# Fitting a nanobody to a DUF1795 protein

The nanobody covered a stretch of strands, adjoining helices and loops on a DUF1795 domain-containing protein from Acidobacteriaceae, a surface mixing hydrophobic patches with polar and charged groups. All structures and binding outcomes here were computed, and none came from an experiment.

Target sequence: MALWWHVRHGNYASFNGHSFRLPLLWRSTNPDRGEIFRLSHAVQLNIDHAVGGIRNEQQAEAFQRQILATYGRGVEEGRFSPETIRAHGLSFLCVRENSAQPWALYLCVVPGTDWQIGLTGGQAGLDDARRILASAR

Starting nanobody: QVQLQESGGGLVQAGGSLRLSCAASGIVGGIQAAAWYRQTPGKQRERIAIISKQGTTYYVDSVKGRFTISRDDAKNTMYLQMNSLIPEDTAVYYCNLAVTNSPFLRFFWGRGTQVTVSS

Modelled complex:
């Protein structure tokens, strides 16, 4: 496989029958229970199996509202925002922390799955994490 | 029900140390992530330290090198070791835990514990 193909197109990884496009320098580790997409030892996107799961979009929206309500009082206005990424029949319902702090929360659930998605490493990997999720096929 | 109990706050002279604890009860799935916040009157809560499930830590600049967050998953307890305390560290300190309770991830706040650093 030619180096120019990787530079131009990135790498691909699979999880639970779906394909994701990894940006340059991101790598997939595939532990038996989940998928870790890693940029460095400190920056990674985990896709884990959460107990109970999320059955539908209404329940995923309830997850978003619960997080926003939990942090709404006593924290900066606009510190947390909901967002939705849709790709090929998957919907990633996420809460994004809008913060200059070195660590920022980014958590997602996917209706119809037991997936729980979290970014470790805060702002450094956020744009790439969103691109990875949007590439789902 | 999940309940959080902070302890270890109090009055201390500048240069001193305190260790805060946050013990969680009623947890089924364990602690996924943990953080310490602090708040002075009239200001919003500031997140000062966080520890991930994997043990990765982050600190704001004002406490880096002086404070250490840690966790003991066997006891469902999170700690904040605070060294070289200064009067500007005077605040109410809150623990914040992300825990797994079916069907989805839940977030809980402690009641807060006062830390007062005298000059």
């Amino acid at each position: 496989m030619a180096l120019w193909w990787h530079v131009r197109h990135g790498n691909y990884a699979s999880f639970n029958g779906h394909s994701f496009r990894l940006p340059l320098l991101w790598r997939s580790t595939n532990p038996d229970r989940g998928e870790i997409f890693r940029l460095s030892h400190a920056v990674q996107l985990n896709i884990d199996h959460a107990v109970g799961g999320i059955r539908n979009e209404q329940q995923a929206e309830a997850f978003q509202r619960q997080i926003l309500a939990t942090y709404g009082r006593g924290v900066e206005e606009g510190r947390f925002s909901p967002e939705t990424i849709r790709a090929h029949g998957l919907s990633f319902l996420c809460v994004r922390e809008n913060s200059a702090q070195p660590w920022a929360l980014y958590l997602c659930v996917v209706p119809g799955t037991d997936w729980q998605i979290g970014l470790t490493g805060g702002q450094a990997g956020l744009d790439d994490a969103r691109r990875i999720l949007a590439s789902a096929r | 029900q999940v309940q959080l109990q902070e302890s270890g706050g109090g009055l201390v002279q500048a240069g001193g140390s305190l260790r805060l604890s946050c013990a969680a009860s009623g947890i089924v799935g364990g602690i996924q992530a943990a953080a310490w916040y602090r708040q002075t009157p009239g200001k919003q809560r500031e997140r000062i330290a966080i520890i991930s499930k994997q043990g990765t830590t982050y600190y704001v600049d004002s406490v880096k090198g002086r404070f250490t967050i840690s966790r003991d998953d066997a006891k469902n307890t999170m700690y904040l070791q605070m060294n070289s305390l200064i009067p500007e560290d005077t605040a109410v300190y809150y623990c914040n835990l992300a825990v797994t309770n079916s069907p989805f991830l839940r977030f809980f706040w402690g009641r807060g514990t006062q830390v007062t650093v005298s000059s």

Numbering is sequential along each chain, not by an antibody scheme. Initially, CDR3 lay against target I54, F63, I67 and Y71, CDR2 against target W103, and framework R47 paired with target E97. Each trial modified the parent, meaning the best design so far.

## Trial 1: F104D

F104 in CDR3 rested against target I54 and F63. If tested, F104D should come out behind the parent, which was retained. The variant could not be placed reliably, but replacing a ring with a short carboxylate probably sacrificed hydrophobic packing.

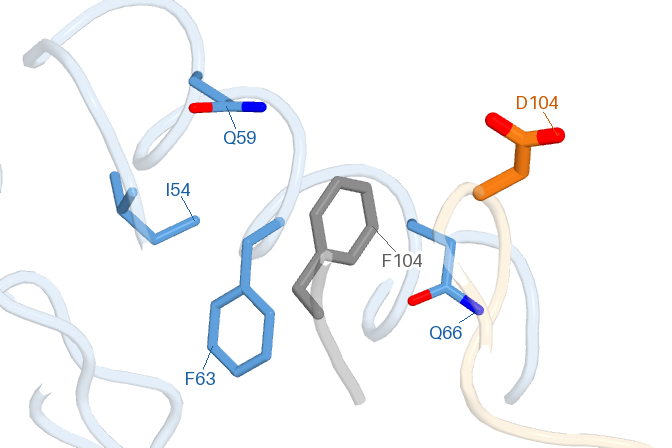
F104D overlaid on the parent's pose near target I54 and F63, with the old side chain gray, the new orange and target residues blue. Here and below, any dashes link polar atoms that lie close in one sampled model; the text goes by what most predictions agree on, which may be fewer bonds.

## Trial 2: Q32F + S52W + Q54R

Q32 in CDR1 and S52 in CDR2 had no stable contacts, while CDR2's Q54 grazed target Q44, N46 and T120. Predicted binding improved, and this became the parent.

F32 now met target L107 and Q116, and W52 covered target W103, L105 and T120. R54 formed a salt bridge with target D48, touched I36 and hydrogen-bonded to the backbone of R33, despite their like charges. Added burial and charge pairing plausibly helped, though no swap was isolated.

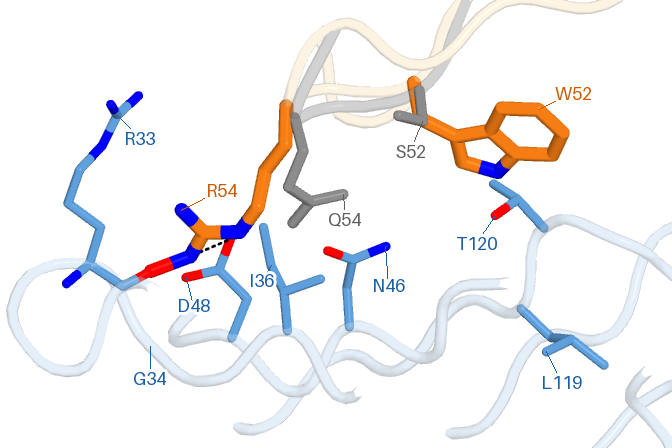
Q54R and S52W near target R33, D48 and T120, with the old binder overlaid on the new pose.

## Trial 3: W52N + P103G

Binder W52 covered target W103, L105 and T120; CDR3's P103 shared a backbone hydrogen bond with target G53. The swaps rendered the binder far less potent in prediction and were dropped. No dependable pose emerged. Losing the broad indole or loosening the loop could have been responsible.

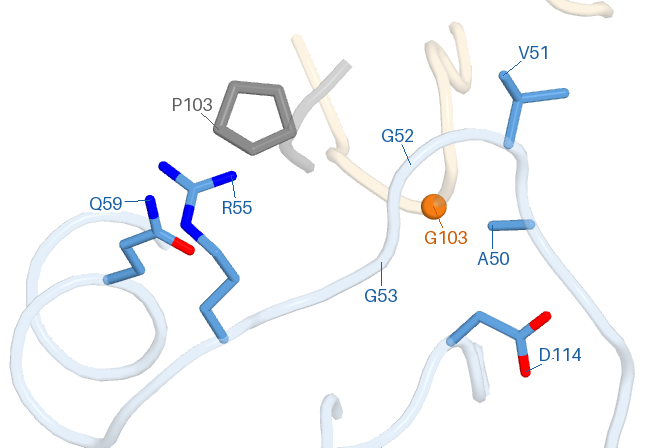
P103G overlaid on the parent's pose beside target V51, G52 and G53.

## Trial 4: I50Y + F107Y

I50 in CDR2 touched target W103, and F107 in CDR3 nestled among target I67, Y71 and L107. This pair was expected to fall far behind the parent and was discarded. Its placement was uncertain. Tyrosine may have crowded position 50 or buried an unpartnered hydroxyl at 107.

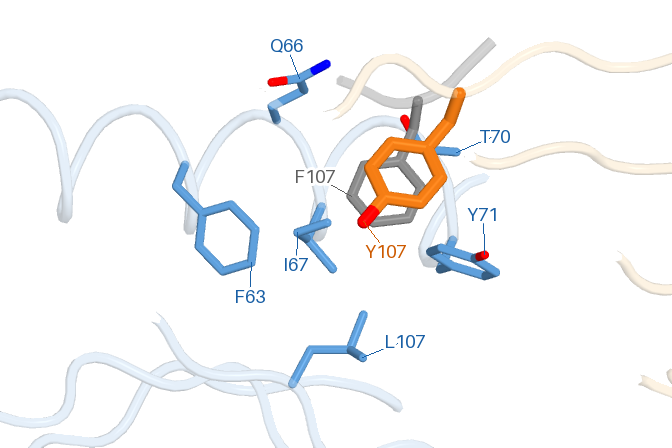
F107Y among target I67, Y71 and L107.

## Trial 5: P103F + L105F

In CDR3, P103 bonded to the backbone of target G53, and L105 lay against target F63 and Q116. Computed binding deteriorated sharply, so the parent stayed. Without a reliable structure, crowding by two new rings remained only a guess.

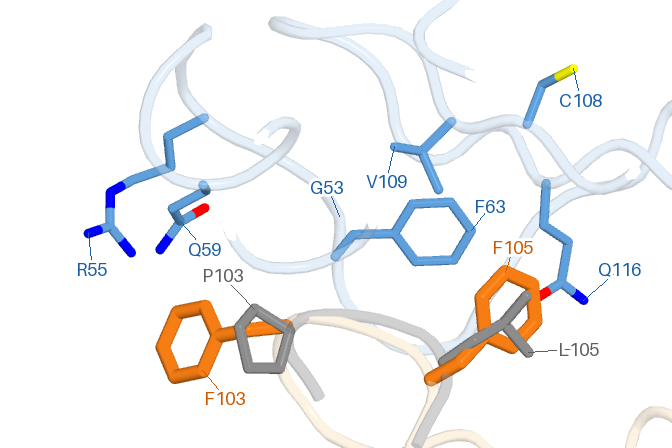
L105F and P103F near target G53, F63 and Q116.

## Trial 6: N101E + F104Q

CDR3's N101 brushed target V51, while F104 contacted target I54 and F63. The swaps made the binder a weaker predicted partner and were not kept. E101 found no lasting contact, and Q104 only skimmed target Q66. As with F104D, a polar replacement probably gave up useful hydrophobic contact, although N101E may have contributed.

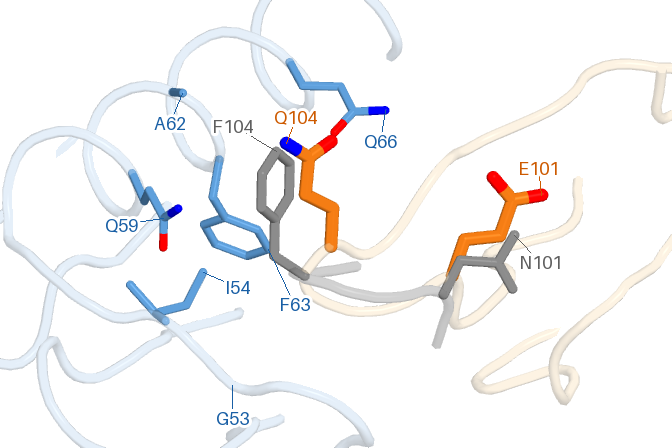
F104Q and N101E near target I54, F63 and Q66.

## Trial 7: R54G + T100S + F104Y

Binder R54 engaged target R33, I36 and D48. In CDR3, T100 grazed target Q116 and F104 met target I54 and F63. The trio was expected to trail the parent, which stood.

S100 hydrogen-bonded to target Q116 and Y104 preserved the ring's contacts, but G54 held nothing steadily, and binder F32 lost target L107. Losing arginine's interactions likely outweighed the new bond.

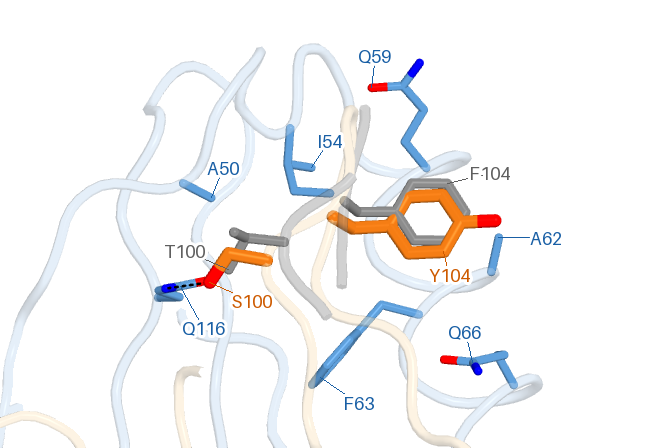
F104Y and T100S near target I54, F63 and Q116.

## Trial 8: N96Q + S102G + P103N

Within CDR3, N96 touched and hydrogen-bonded to target Y71, S102 skimmed target V51 and G52, and P103 bonded to target G53's backbone. Modelled binding worsened greatly, and the swaps were dropped. No trustworthy pose resulted. The longer amide might have missed Y71, or the loop might have changed shape.

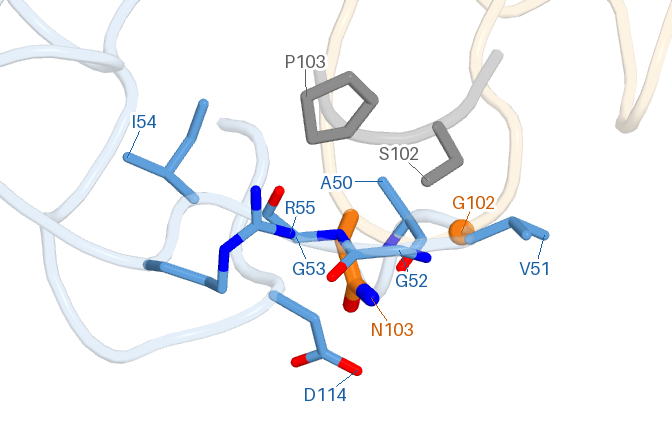
P103N and S102G overlaid on the parent's pose near target V51, G52 and G53.

## Trial 9: F32L + Y58V + L105T

Binder F32 contacted target L107 and Q116, and binder L105 met target F63 and Q116. CDR2's Y58 leaned on target W103 and hydrogen-bonded to A42's backbone. The swaps left the binder far less potent in prediction, so the parent remained. The pose was unresolved; shrinking side chains in all three CDRs probably removed too much packing.

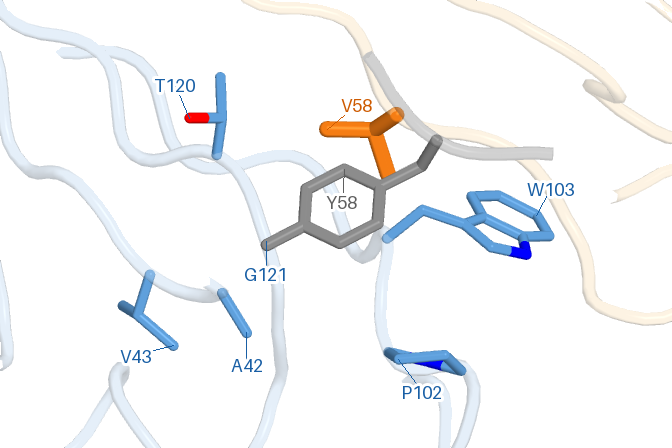
Y58V near target A42, W103 and T120.

## Trial 10: T100I + S102R + F104Y

Binder T100 lightly touched target Q116, S102 brushed target V51 and G52, and F104 rested on target I54 and F63. If tested, this variant should finish well behind the parent; it was set aside. No credible pose explained why. Y104 had kept its contacts in trial 7, casting some suspicion on the bulkier I100 and R102.

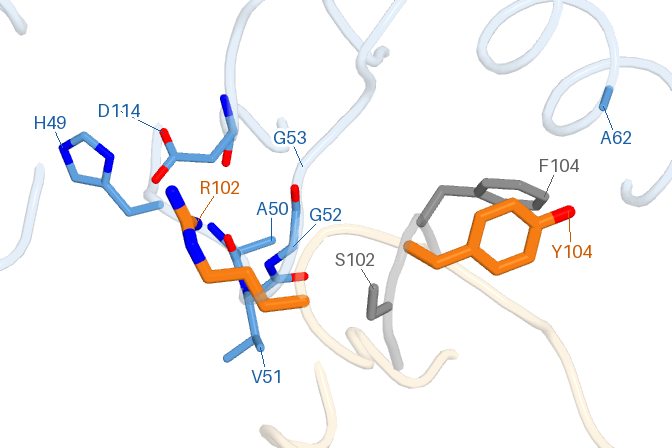
F104Y and S102R overlaid on the parent's pose near target V51, G52 and A62.

## Trial 11: F32Y + K53S

Binder F32 lay on target L107 and Q116, while CDR2's K53 just reached target D48 and Q116. Predicted binding remained comparable, and the parent was kept. Y32 retained both partners, S53 had no regular contact, and framework Q44 gained a hydrogen bond to target E76's backbone. Either ring apparently suited position 32.

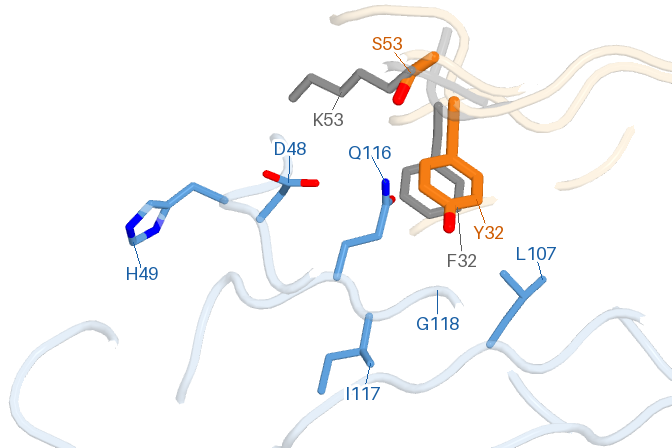
F32Y and K53S near target D48, L107 and Q116.

## Trial 12: Y59P + N96W + P103E

CDR2's Y59 had no consistent partner; binder N96 bonded to target Y71, and P103 to target G53. The swaps lowered predicted potency and were discarded.

P59 stayed unengaged, W96 only grazed target Y71, and E103's backbone bonded to target Q59. Elsewhere, binder W52 gained target G118 and L119, while binder R54 lost its bond to target R33. The missing Y71 bond was one plausible cause among several.

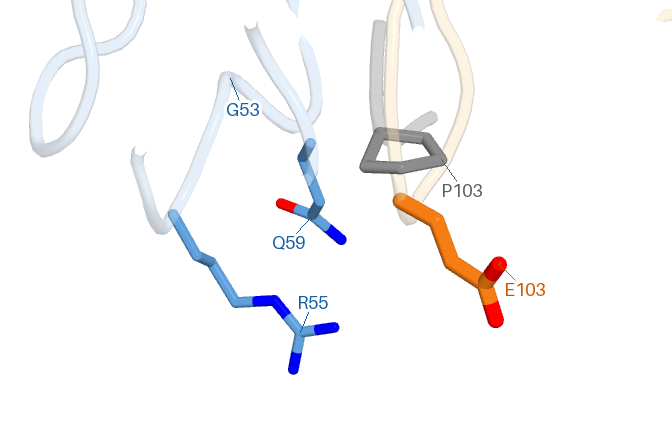
P103E near target G53, R55 and Q59.

## Trial 13: G29E + A98G

Neither G29 in CDR1 nor A98 in CDR3 touched the target consistently. The pair was predicted to come out ahead and became the parent.

E29 lay against target V51, presumably through its methylene groups, while G98 remained unengaged. Binder T100 gained target A50, and F104 lost target F63. Framework R47 was no longer near target R79, so reduced repulsion may have helped alongside the new packing. Neither swap could be credited alone.

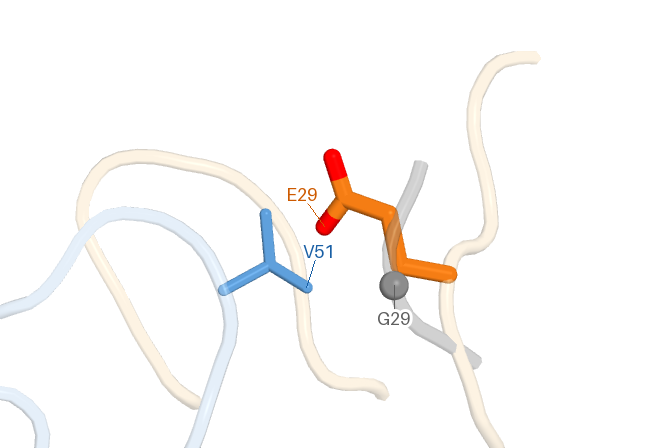
G29E beside target V51.

## Trial 14: N96S

Binder N96 both touched and hydrogen-bonded to target Y71. Computed binding deteriorated severely after the swap, and asparagine stayed. The variant had no reliable placement, but serine was probably too short to reach Y71. Since glutamine and tryptophan also appeared in losing variants, the site seemed to need a polar group at asparagine's particular reach.

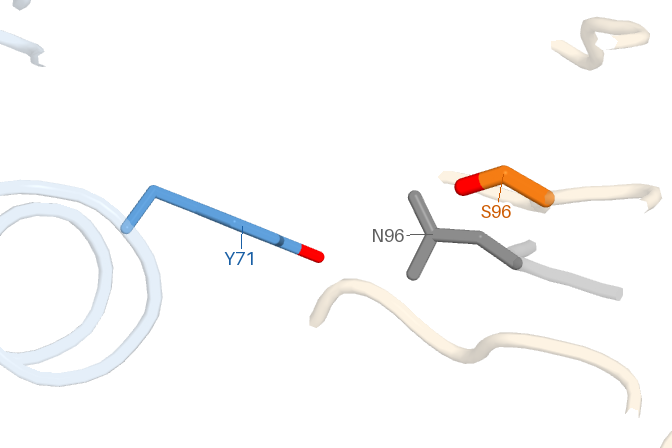
N96S beside target Y71.

## Trial 15: R54F

Binder R54 contacted target I36 and formed a salt bridge with D48. R54F rendered the binder less potent in prediction and was dropped. F54 lay against target I36 and N46, and CDR3's R106 gained target Q66. That packing apparently could not replace the charge pair, consistent with the variant containing R54G.

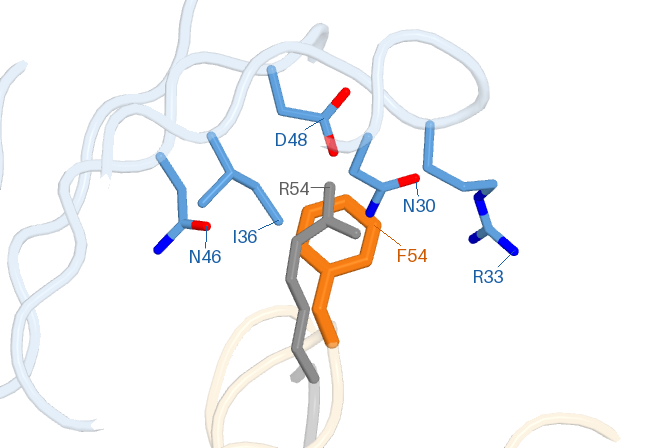
R54F near target I36, N46 and D48.

## Trial 16: P103G

In this parent, binder P103 only skimmed target V51 through I54, and Q59. P103G was expected to come out ahead and was adopted.

G103 still just brushed that loop. Binder R54 gained target N46, framework R45 rearranged its bond to target G74 and settled against it, and binder T100 lost target A50. Glycine's flexibility may have eased the overall fit. This also cast suspicion on W52N in trial 3, although the parents differed.

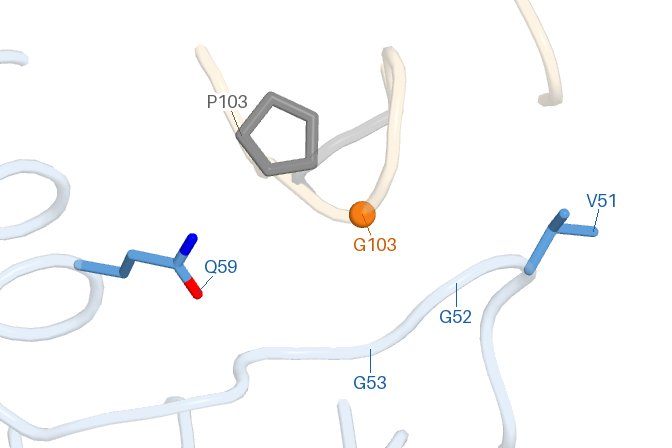
P103G near target V51, G52, G53 and Q59.

## What this target wants

The best design carried G29E + Q32F + S52W + Q54R + A98G + P103G. Its predicted binding was far better than the start's, with moderate confidence in the interface.

Final nanobody: QVQLQESGGGLVQAGGSLRLSCAASGIVEGIFAAAWYRQTPGKQRERIAIIWKRGTTYYVDSVKGRFTISRDDAKNTMYLQMNSLIPEDTAVYYCNLGVTNSGFLRFFWGRGTQVTVSS

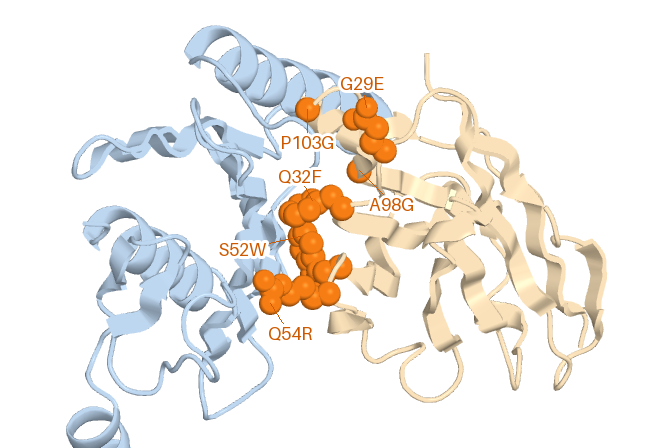
The final complex, with the target pale blue, the binder pale orange and side chains changed from the start as orange spheres.

Single swaps gave the clearest guidance. The predictions favored asparagine at binder position 96 against target Y71, arginine at 54 beside target D48, phenylalanine over aspartate at 104 and, in the late parent, glycine at 103.

Less directly, they favored aromatics at binder positions 32, 52 and 58 over the target's strands, and hydrophobic L105 and F107 against target F63 and I67. They also favored binder E29, beside target V51, together with G98. Framework R47 and W109 supported the modelled interface at target E97 and Y71 but were never varied.

The predictions argued against resizing binder N96, removing the charge at 54, putting an acid or amide at 104, and shrinking or enlarging several packed side chains at once.